# Side-chain swaps in a minibinder for bacterial tRNA-specific adenosine deaminase

The target, a bacterial tRNA-specific adenosine deaminase: MDELHLRFMETAIEEAEKAGQRDEVPIGAILVDESGNVLAKACNLTITASDPTAHAEILVLRQAAEKINNYRLLNTTLYVTVEPCLMCMGAIVHARVAKVVFGAWDPKWGAAGSLYDFSKDLRLNHQPEIIGGVCEDVCRTLMQSFFRRKRIARGQGSSRPESGSGRPDMHGAAEHRAGYEF

The starting design, a 63-residue minibinder: QSESEEAEEARDRRMERLFESLLKRAEASGGSDEDAEDIRRALRRFRKAVRKRRAARRARSQQ

This is the structural model for those sequences.
Amino acid sequence: MDELHLRFMETAIEEAEKAGQRDEVPIGAILVDESGNVLAKACNLTITASDPTAHAEILVLRQAAEKINNYRLLNTTLYVTVEPCLMCMGAIVHARVAKVVFGAWDPKWGAAGSLYDFSKDLRLNHQPEIIGGVCEDVCRTLMQSFFRRKRIARGQGSSRPESGSGRPDMHGAAEHRAGYEF
Amino acid sequence: QSESEEAEEARDRRMERLFESLLKRAEASGGSDEDAEDIRRALRRFRKAVRKRRAARRARSQQ
């Protein structure tokens, strides 16, 4: 059981790496049917496709729905490297996905237990089962490395430092939370 | 050793192999040395956490 989730999450991580190699946010996803067949794989493409909805989850749901000719993806499990946001959880609910297995928690945007938990809102007509934290350390490391690199790139384009004090950056935990969710 | 301990150790070994595989791919791609170093740091932290857990378990079993 844990072995199966780890194996499928490894496949989603490979998709996340592909996104990172393309300078996309390194999030990957796969959808698996009840028999263990992979119906679809995708990675984040928001920048490449100029599409704010081109999250790995959305692309996987679209591909799987097209493959089976049905927008209802019953008895499937979605594996995604980062906790789904509010948009993706809405799509997951509409698709009737049975289970969502995710890696890294997203305290800022996550809608499967962090900022919101759409899986437990009984007013909705479907509640997927949620399993978080699978391969969490690896998934979080990919995200943290990507955003650290992006901050450095933006800092290199900024104005010259005004003084040569040379003091270490004292922006510990507060700046970590404010600027470095990942 | 209990079944729970065996399962935890197996999970730890699989996670360590996953980190190592990720590191190999980062090094082989010729990509950012910073990415590889971030992965190395994460792997060191993971190994340290595993050792700490095992030491705490041993201390409890010696009561």

The site lay mainly on two helical stretches of the target. One was rich in acids, including Glu3, Glu10 and Glu17. The other ran from the nonpolar Val138 and Leu142, near the loop residue Cys135, to Ser145, Arg148 and Arg149.

The binder's first helix set Met15, Leu18, Phe19 and Leu22 against the nonpolar patch, flanked by salt bridges from Arg14 and Arg25. Its second helix presented Glu34, Asp35 and Asp38 to the target's serine and arginines.

All structures and effects on binding here are a model's predictions, and none was measured. Every swap was in the binder, and each variant was built on and compared with the running best.

## Arg11 to Asp, Leu22 to Gln, Arg25 to Tyr

These swaps were predicted to be severely damaging, and the binder could not be placed reliably. Leu22 had packed against target Glu17 and Leu142, and Arg25 had paired with Glu17, while Arg11 had no steady partner. A polar glutamine and an uncharged tyrosine probably weakened adjacent nonpolar and ionic contacts together.

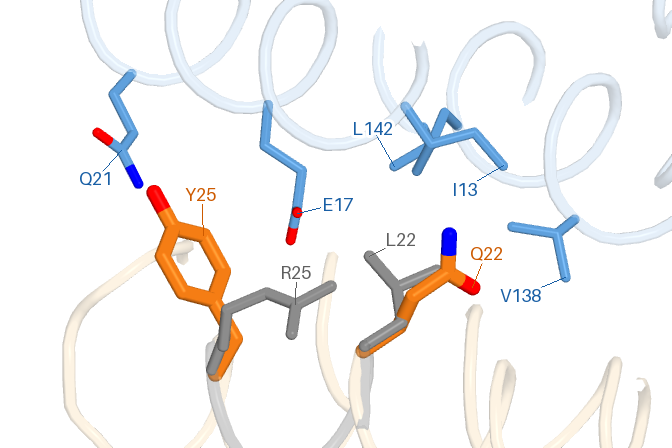
Leu22 to Gln and Arg25 to Tyr, overlaid on the earlier pose near target Glu17 and Leu142, with old side chains gray, new ones orange and target residues blue. Each close-up shows one of several predicted models, with close polar atoms joined by dashes; some don't hold up in repeat predictions, and the text doesn't count them.

## Asp38 to Ser, Phe46 to Met

This pair came out behind in the prediction. Asp38 had hydrogen-bonded to target Ser145 and formed a salt bridge with Arg148. Serine still touched Ser145 and hydrogen-bonded to Arg148, but offered no charge, a plausible cost. Phe46 had only grazed target Asp137, and methionine found no steady contact.

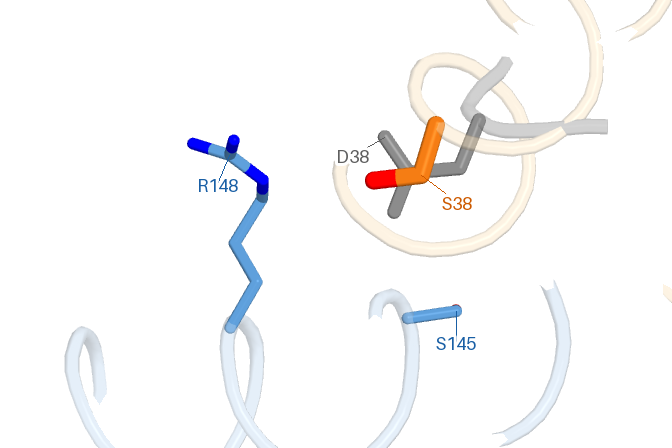
Asp38 to Ser beside target Ser145 and Arg148.

## Arg14 to Gln, Ala42 to Val

The calculation strongly disfavored this variant, which had no dependable pose. Arg14 had bridged to target Glu3 and Glu10 and lain against Leu6, while Ala42 had rested on Thr141. Glutamine is neither charged nor very hydrophobic, and valine may have crowded the threonine.

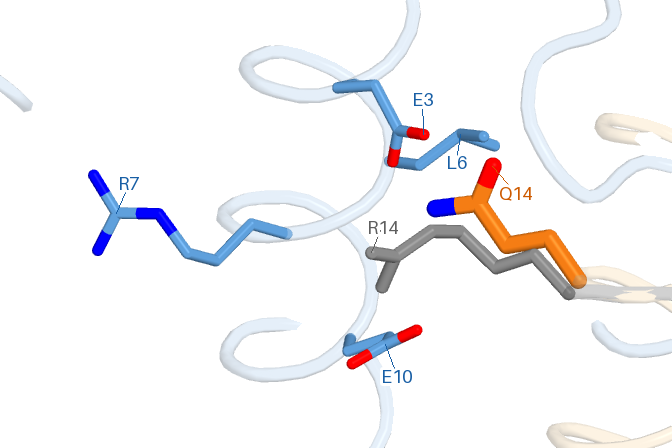
Arg14 to Gln, overlaid on the earlier pose near target Glu3, Leu6 and Glu10.

## Leu22 to Arg, Arg25 to Asp, Asp38 to Glu

The variant was far inferior by the score, and its placement was uncertain. Aspartate put a negative charge where Arg25 had paired with target Glu17, and arginine put a positive one where Leu22 had met Leu142. Either could have outweighed the milder lengthening of the acid facing target Arg148.

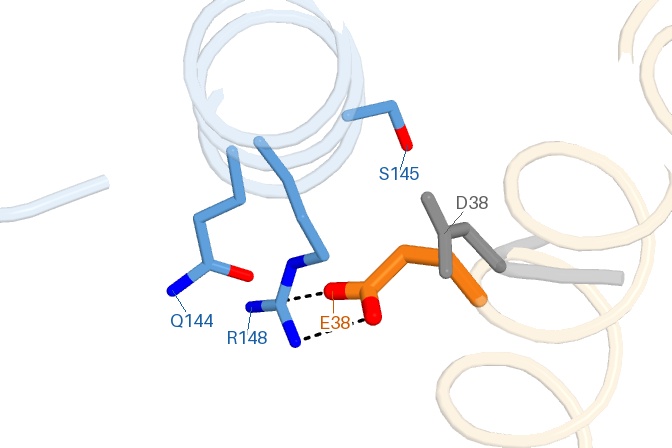
Asp38 to Glu beside target Gln144, Ser145 and Arg148.

## Ala10 to Arg, Glu27 to Ile, Ser29 to Ala

Together these swaps were predicted to boost binding, and the variant became the running best. None of the positions touched the target steadily before or after, so the contacts did not explain the gain. A more stable helix, or added positive charge near an acidic surface, might have contributed.

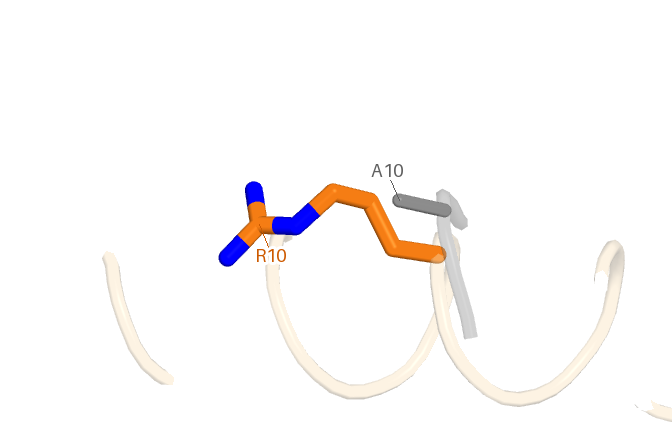
Ala10 to Arg, with no target residue near enough to draw.

## Phe19 to Leu, Leu22 to Ile, Asp35 to Ala

This combination was predicted to diminish binding. Leu19 kept target Val138 but lost Asp137, and Ile22 kept Glu17 but lost Leu142. Ala35 still touched target Arg149, without the aspartate's salt bridges to Arg148 and Arg149 or its hydrogen bond to Ser145. Binder Leu18 also left target Cys135, so even conservative swaps seemed to thin the packing.

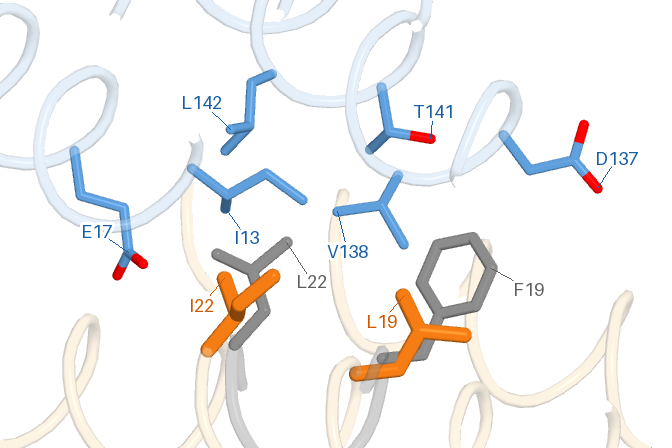
Leu22 to Ile and Phe19 to Leu near target Glu17, Asp137, Val138 and Leu142.

## Leu18 to Ile, Asp35 to Ala, Ile39 to Val

The variant fell far behind in the prediction, and the binder shifted. Leu18 had packed on target Glu10, Cys135 and Val138, whereas isoleucine only skimmed Ile13, Glu17 and Val138. Ala35 lost the aspartate's polar contacts, and position 39 stayed peripheral. The shift also brought binder Arg45 near the like-charged target Arg140. Losing the acid at 35 may have let the binder slide.

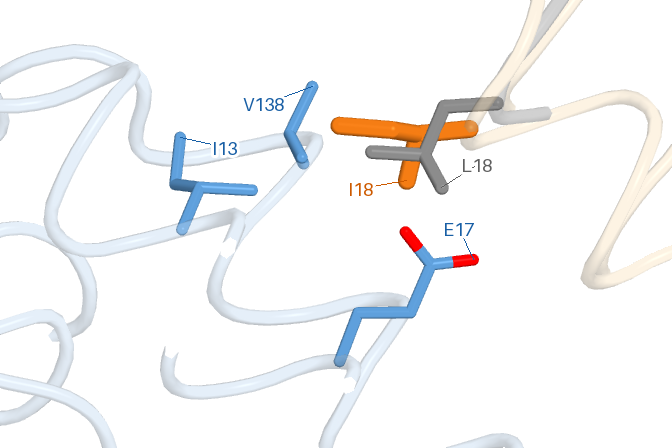
Leu18 to Ile near target Ile13, Glu17 and Val138, with the old binder overlaid on the new pose.

## Arg11 to Met, Leu18 to Phe, Arg25 to Gln

The predicted damage was large, and no trustworthy pose emerged. An aromatic ring may have been too bulky for Leu18's place among target Glu10, Cys135 and Val138. Glutamine also removed the salt bridge to target Glu17, and methionine replaced an arginine that had touched target Met1.

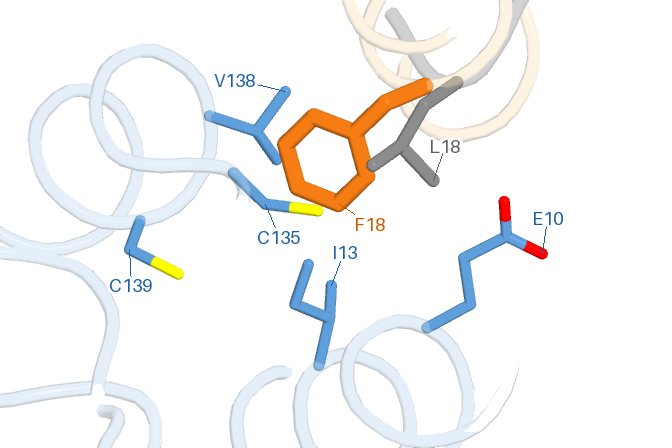
Leu18 to Phe, overlaid on the earlier pose near target Glu10, Cys135 and Val138.

## Arg14 to Asp, Leu18 to Tyr, Asp35 to Gln

These swaps were heavily disfavored by the calculation, leaving the binder without a clear position. Aspartate turned Arg14's attraction to target Glu10 into likely repulsion, tyrosine brought another large ring to position 18, and glutamine removed the charge facing target Arg148 and Arg149.

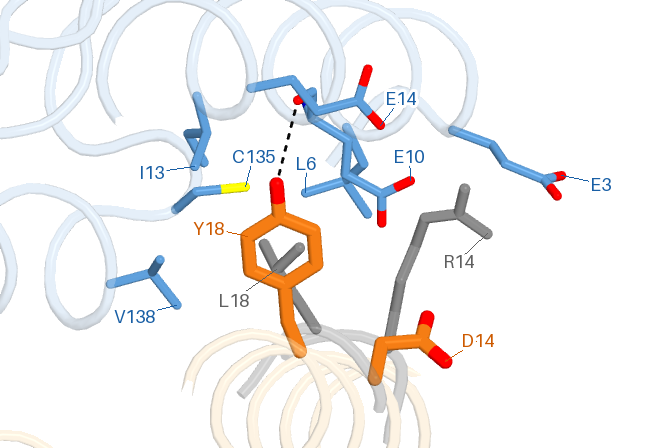
Leu18 to Tyr and Arg14 to Asp near target Leu6, Glu10, Cys135 and Val138.

## Phe19 to Asn, Asp38 to Glu, Phe46 to Leu

By the score, this variant was much inferior, and it had no reliable pose. A small, polar asparagine was probably a poor substitute for the ring covering target Asp137 and Val138. Glutamate kept the charge at 38 but may have overreached target Ser145 and Arg148. Phe46 had little contact to lose.

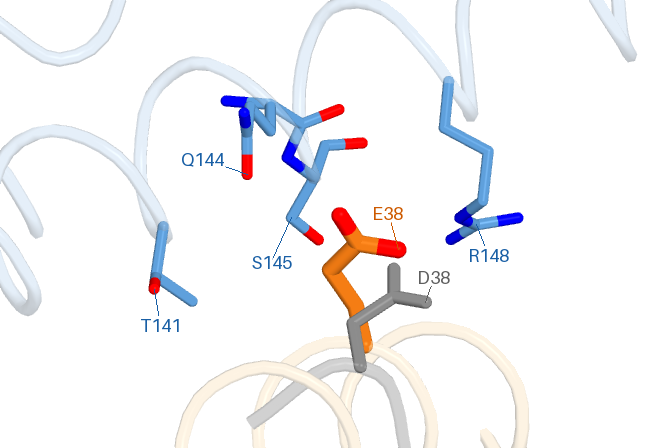
Asp38 to Glu, overlaid on the earlier pose beside target Ser145 and Arg148.

## Phe19 to Met, Glu34 to Lys, Asp35 to Val

Predicted binding diminished sharply, and the model could not settle on a placement. Glu34 had paired with target Arg148, and Asp35 with both Arg148 and Arg149. Reversing one charge and removing the other likely spoiled that match, while methionine gave up the ring against target Val138.

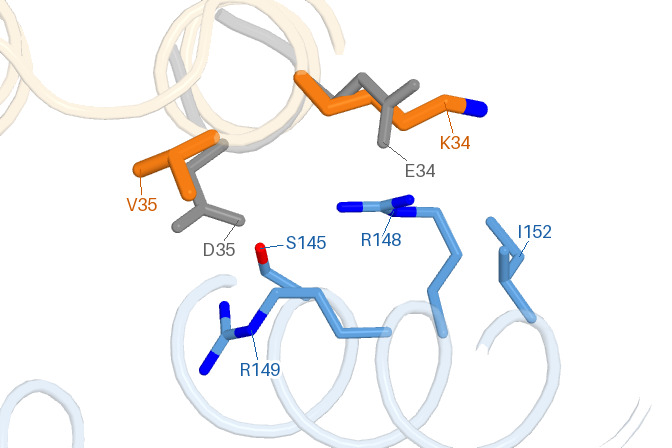
Asp35 to Val and Glu34 to Lys, overlaid on the earlier pose near target Arg148 and Arg149.

## Arg14 to Met, Ala26 to Gln

This pair was predicted to be advantageous and was carried forward as the running best. Arg14 had paired with target Glu10 but also sat near the positive Arg7. Methionine kept the packing on target Leu6 and added Glu3, perhaps trading mixed electrostatics for a better nonpolar fit. Binder Met15 lost target Val138. Gln26 had no steady contact, though an indirect contribution could not be excluded.

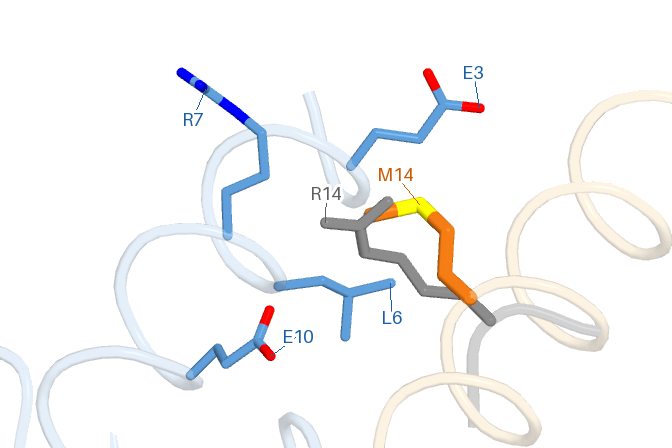
Arg14 to Met among target Glu3, Leu6, Arg7 and Glu10.

## Ala29 to Met, Asp38 to Arg, Ala42 to His

The calculation put this variant far behind, with no credible pose. Arginine at 38 would face its own charge on target Arg148, and histidine needed much more room than Ala42 had occupied against Thr141. Ala29 had only brushed target Gln21.

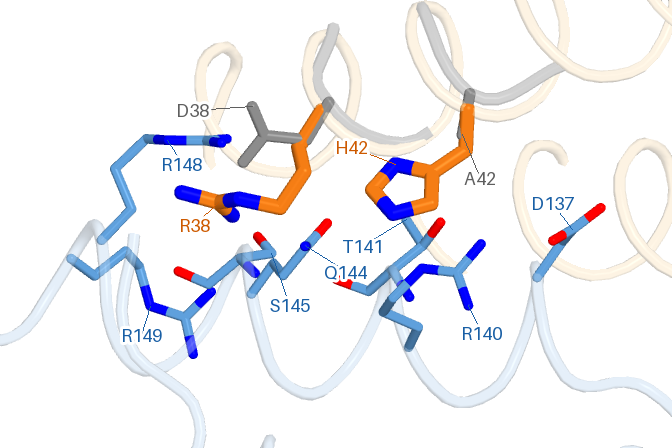
Asp38 to Arg and Ala42 to His, overlaid on the earlier pose near target Thr141, Ser145 and Arg148.

## Met15 to Phe, Leu22 to Lys, Ile39 to Val

These changes were predicted to be very damaging, and the pose became uncertain. A rigid ring may not have fitted where flexible Met15 met target Cys135, and lysine brought charge to Leu22's contact with Leu142. Ile39 had only lightly touched target Thr141.

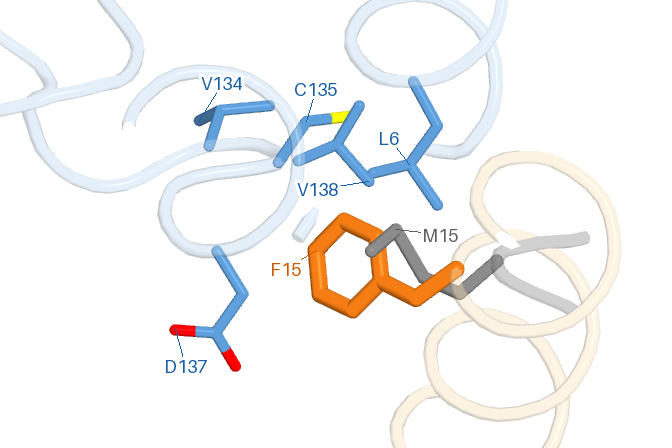
Met15 to Phe near target Leu6, Cys135 and Val138.

## Arg10 to Lys, Ala29 to Asn, Ile39 to Ser

The variant proved far inferior by the score. In the running best, Arg10 now packed against and paired with target Glu3, and lysine kept only the salt bridge. Positions 29 and 39 remained marginal, while binder Asp35 lost its hydrogen bond to target Ser145 and Asp38 its packing there. These small changes hardly explained the drop. Asparagine and serine, both modest helix formers, may have loosened the binder itself.

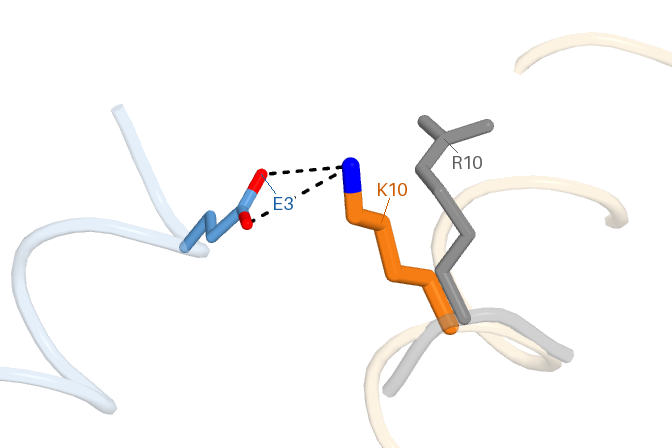
Arg10 to Lys beside target Glu3.

## Met14 to Lys, Leu22 to Arg, Asp38 to Leu

The calculation disfavored these swaps by a wide margin and gave no firm pose. Charges replaced the nonpolar side chains lying on target Leu6 and Leu142, while leucine at 38 could neither hydrogen-bond to Ser145 nor pair with Arg148.

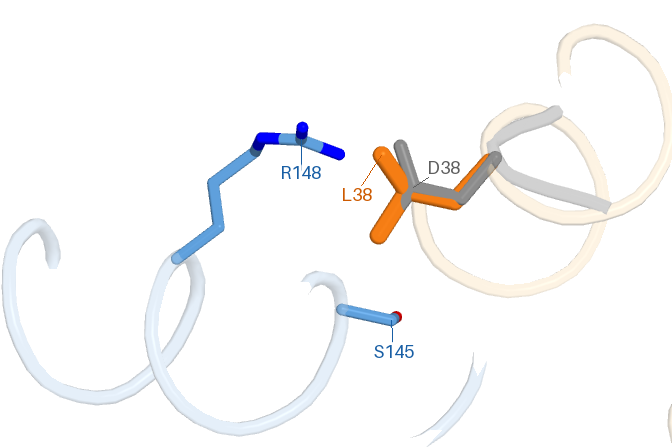
Asp38 to Leu, overlaid on the earlier pose beside target Ser145 and Arg148.

## Leu18 to Ile, Lys24 to Glu, Ile39 to Val

This variant came out ahead in the prediction and became the running best. Ile18 kept target Glu10 and Val138, exchanging Ile13 and Cys135 for Leu6. Glu24 had no steady partner, and Val39 still grazed target Thr141. Binder Arg11 and Met14 gained packing on target Glu3 and Arg7, respectively, while the second helix lost some contact with Ser145 and Thr141.

Ile18 and Val39 had earlier fared badly alongside Asp35 to Ala. That pointed toward the value of Asp35, although positions 14, 24 and 26 also differed.

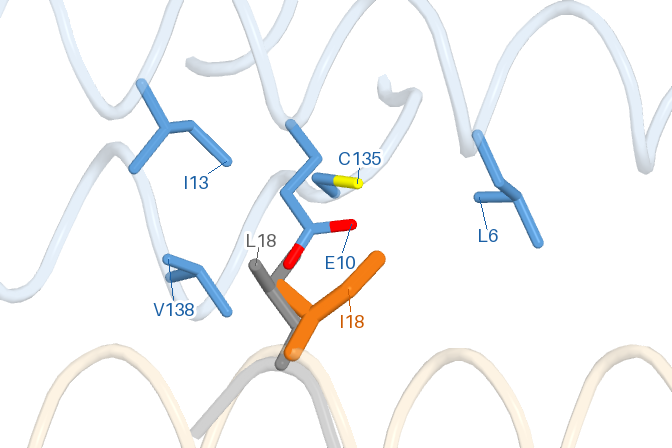
Leu18 to Ile among target Leu6, Glu10, Ile13, Cys135 and Val138.

## Met14 to Ala, Phe19 to His, Arg25 to Pro

A steep loss of binding was predicted, with no convincing placement. Alanine shed the reach of Met14 toward target Glu3, Leu6 and Arg7, and histidine made the ring on Val138 more polar. Proline removed Arg25's salt bridges to target Glu14 and Glu17 and probably disrupted the helix.

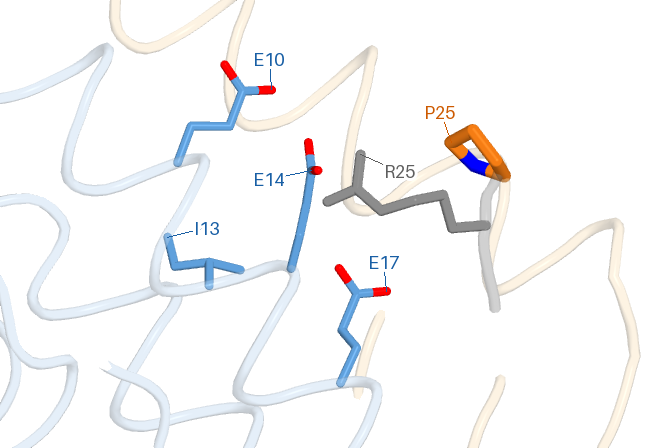
Arg25 to Pro, overlaid on the earlier pose near target Glu14 and Glu17.

## The overall best design

The best design combined Ala10 to Arg, Arg14 to Met, Leu18 to Ile, Lys24 to Glu, Ala26 to Gln, Glu27 to Ile, Ser29 to Ala and Ile39 to Val. It came out far ahead of the start in the prediction, with a confidently modelled interface.

Its sequence: QSESEEAEERRDRMMERIFESLLERQIAAGGSDEDAEDVRRALRRFRKAVRKRRAARRARSQQ

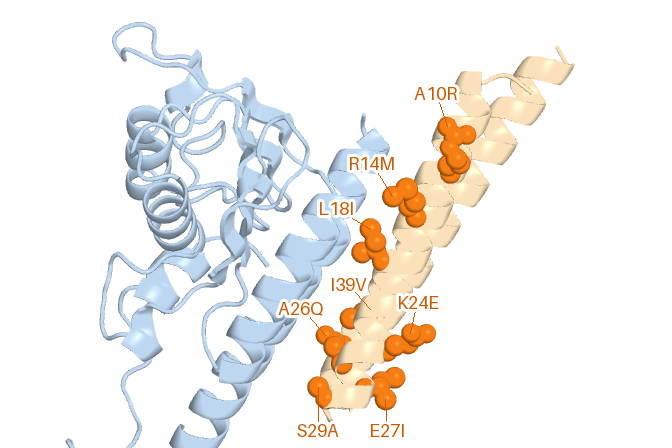
The final complex, with the target pale blue, the binder pale orange and side chains that differ from the start as orange spheres.

## What this target wants from a binder

The predictions favored a nonpolar center on the binder's first helix. Met14 and Met15 lay against target Leu6, Ile18 and Phe19 covered Val138, and Leu22 reached Leu142. Position 18 accepted leucine or, in a suitable background, isoleucine.

Around that center, they favored complementary charges. Binder Arg10 and Arg11 paired with target Glu3 and Asp2, respectively, and Arg25 with Glu14 and Glu17. On the second helix, Asp35 met target Arg148 and Arg149, while Asp38 met Ser145 and Arg148.

The calculation disfavored variants with rings at 15 or 18, polar or charged residues at 19 or 22, larger side chains at 42, or any replacement of Arg25, Asp35 or Asp38. Because swaps always came in groups, these position-by-position preferences remain inferences.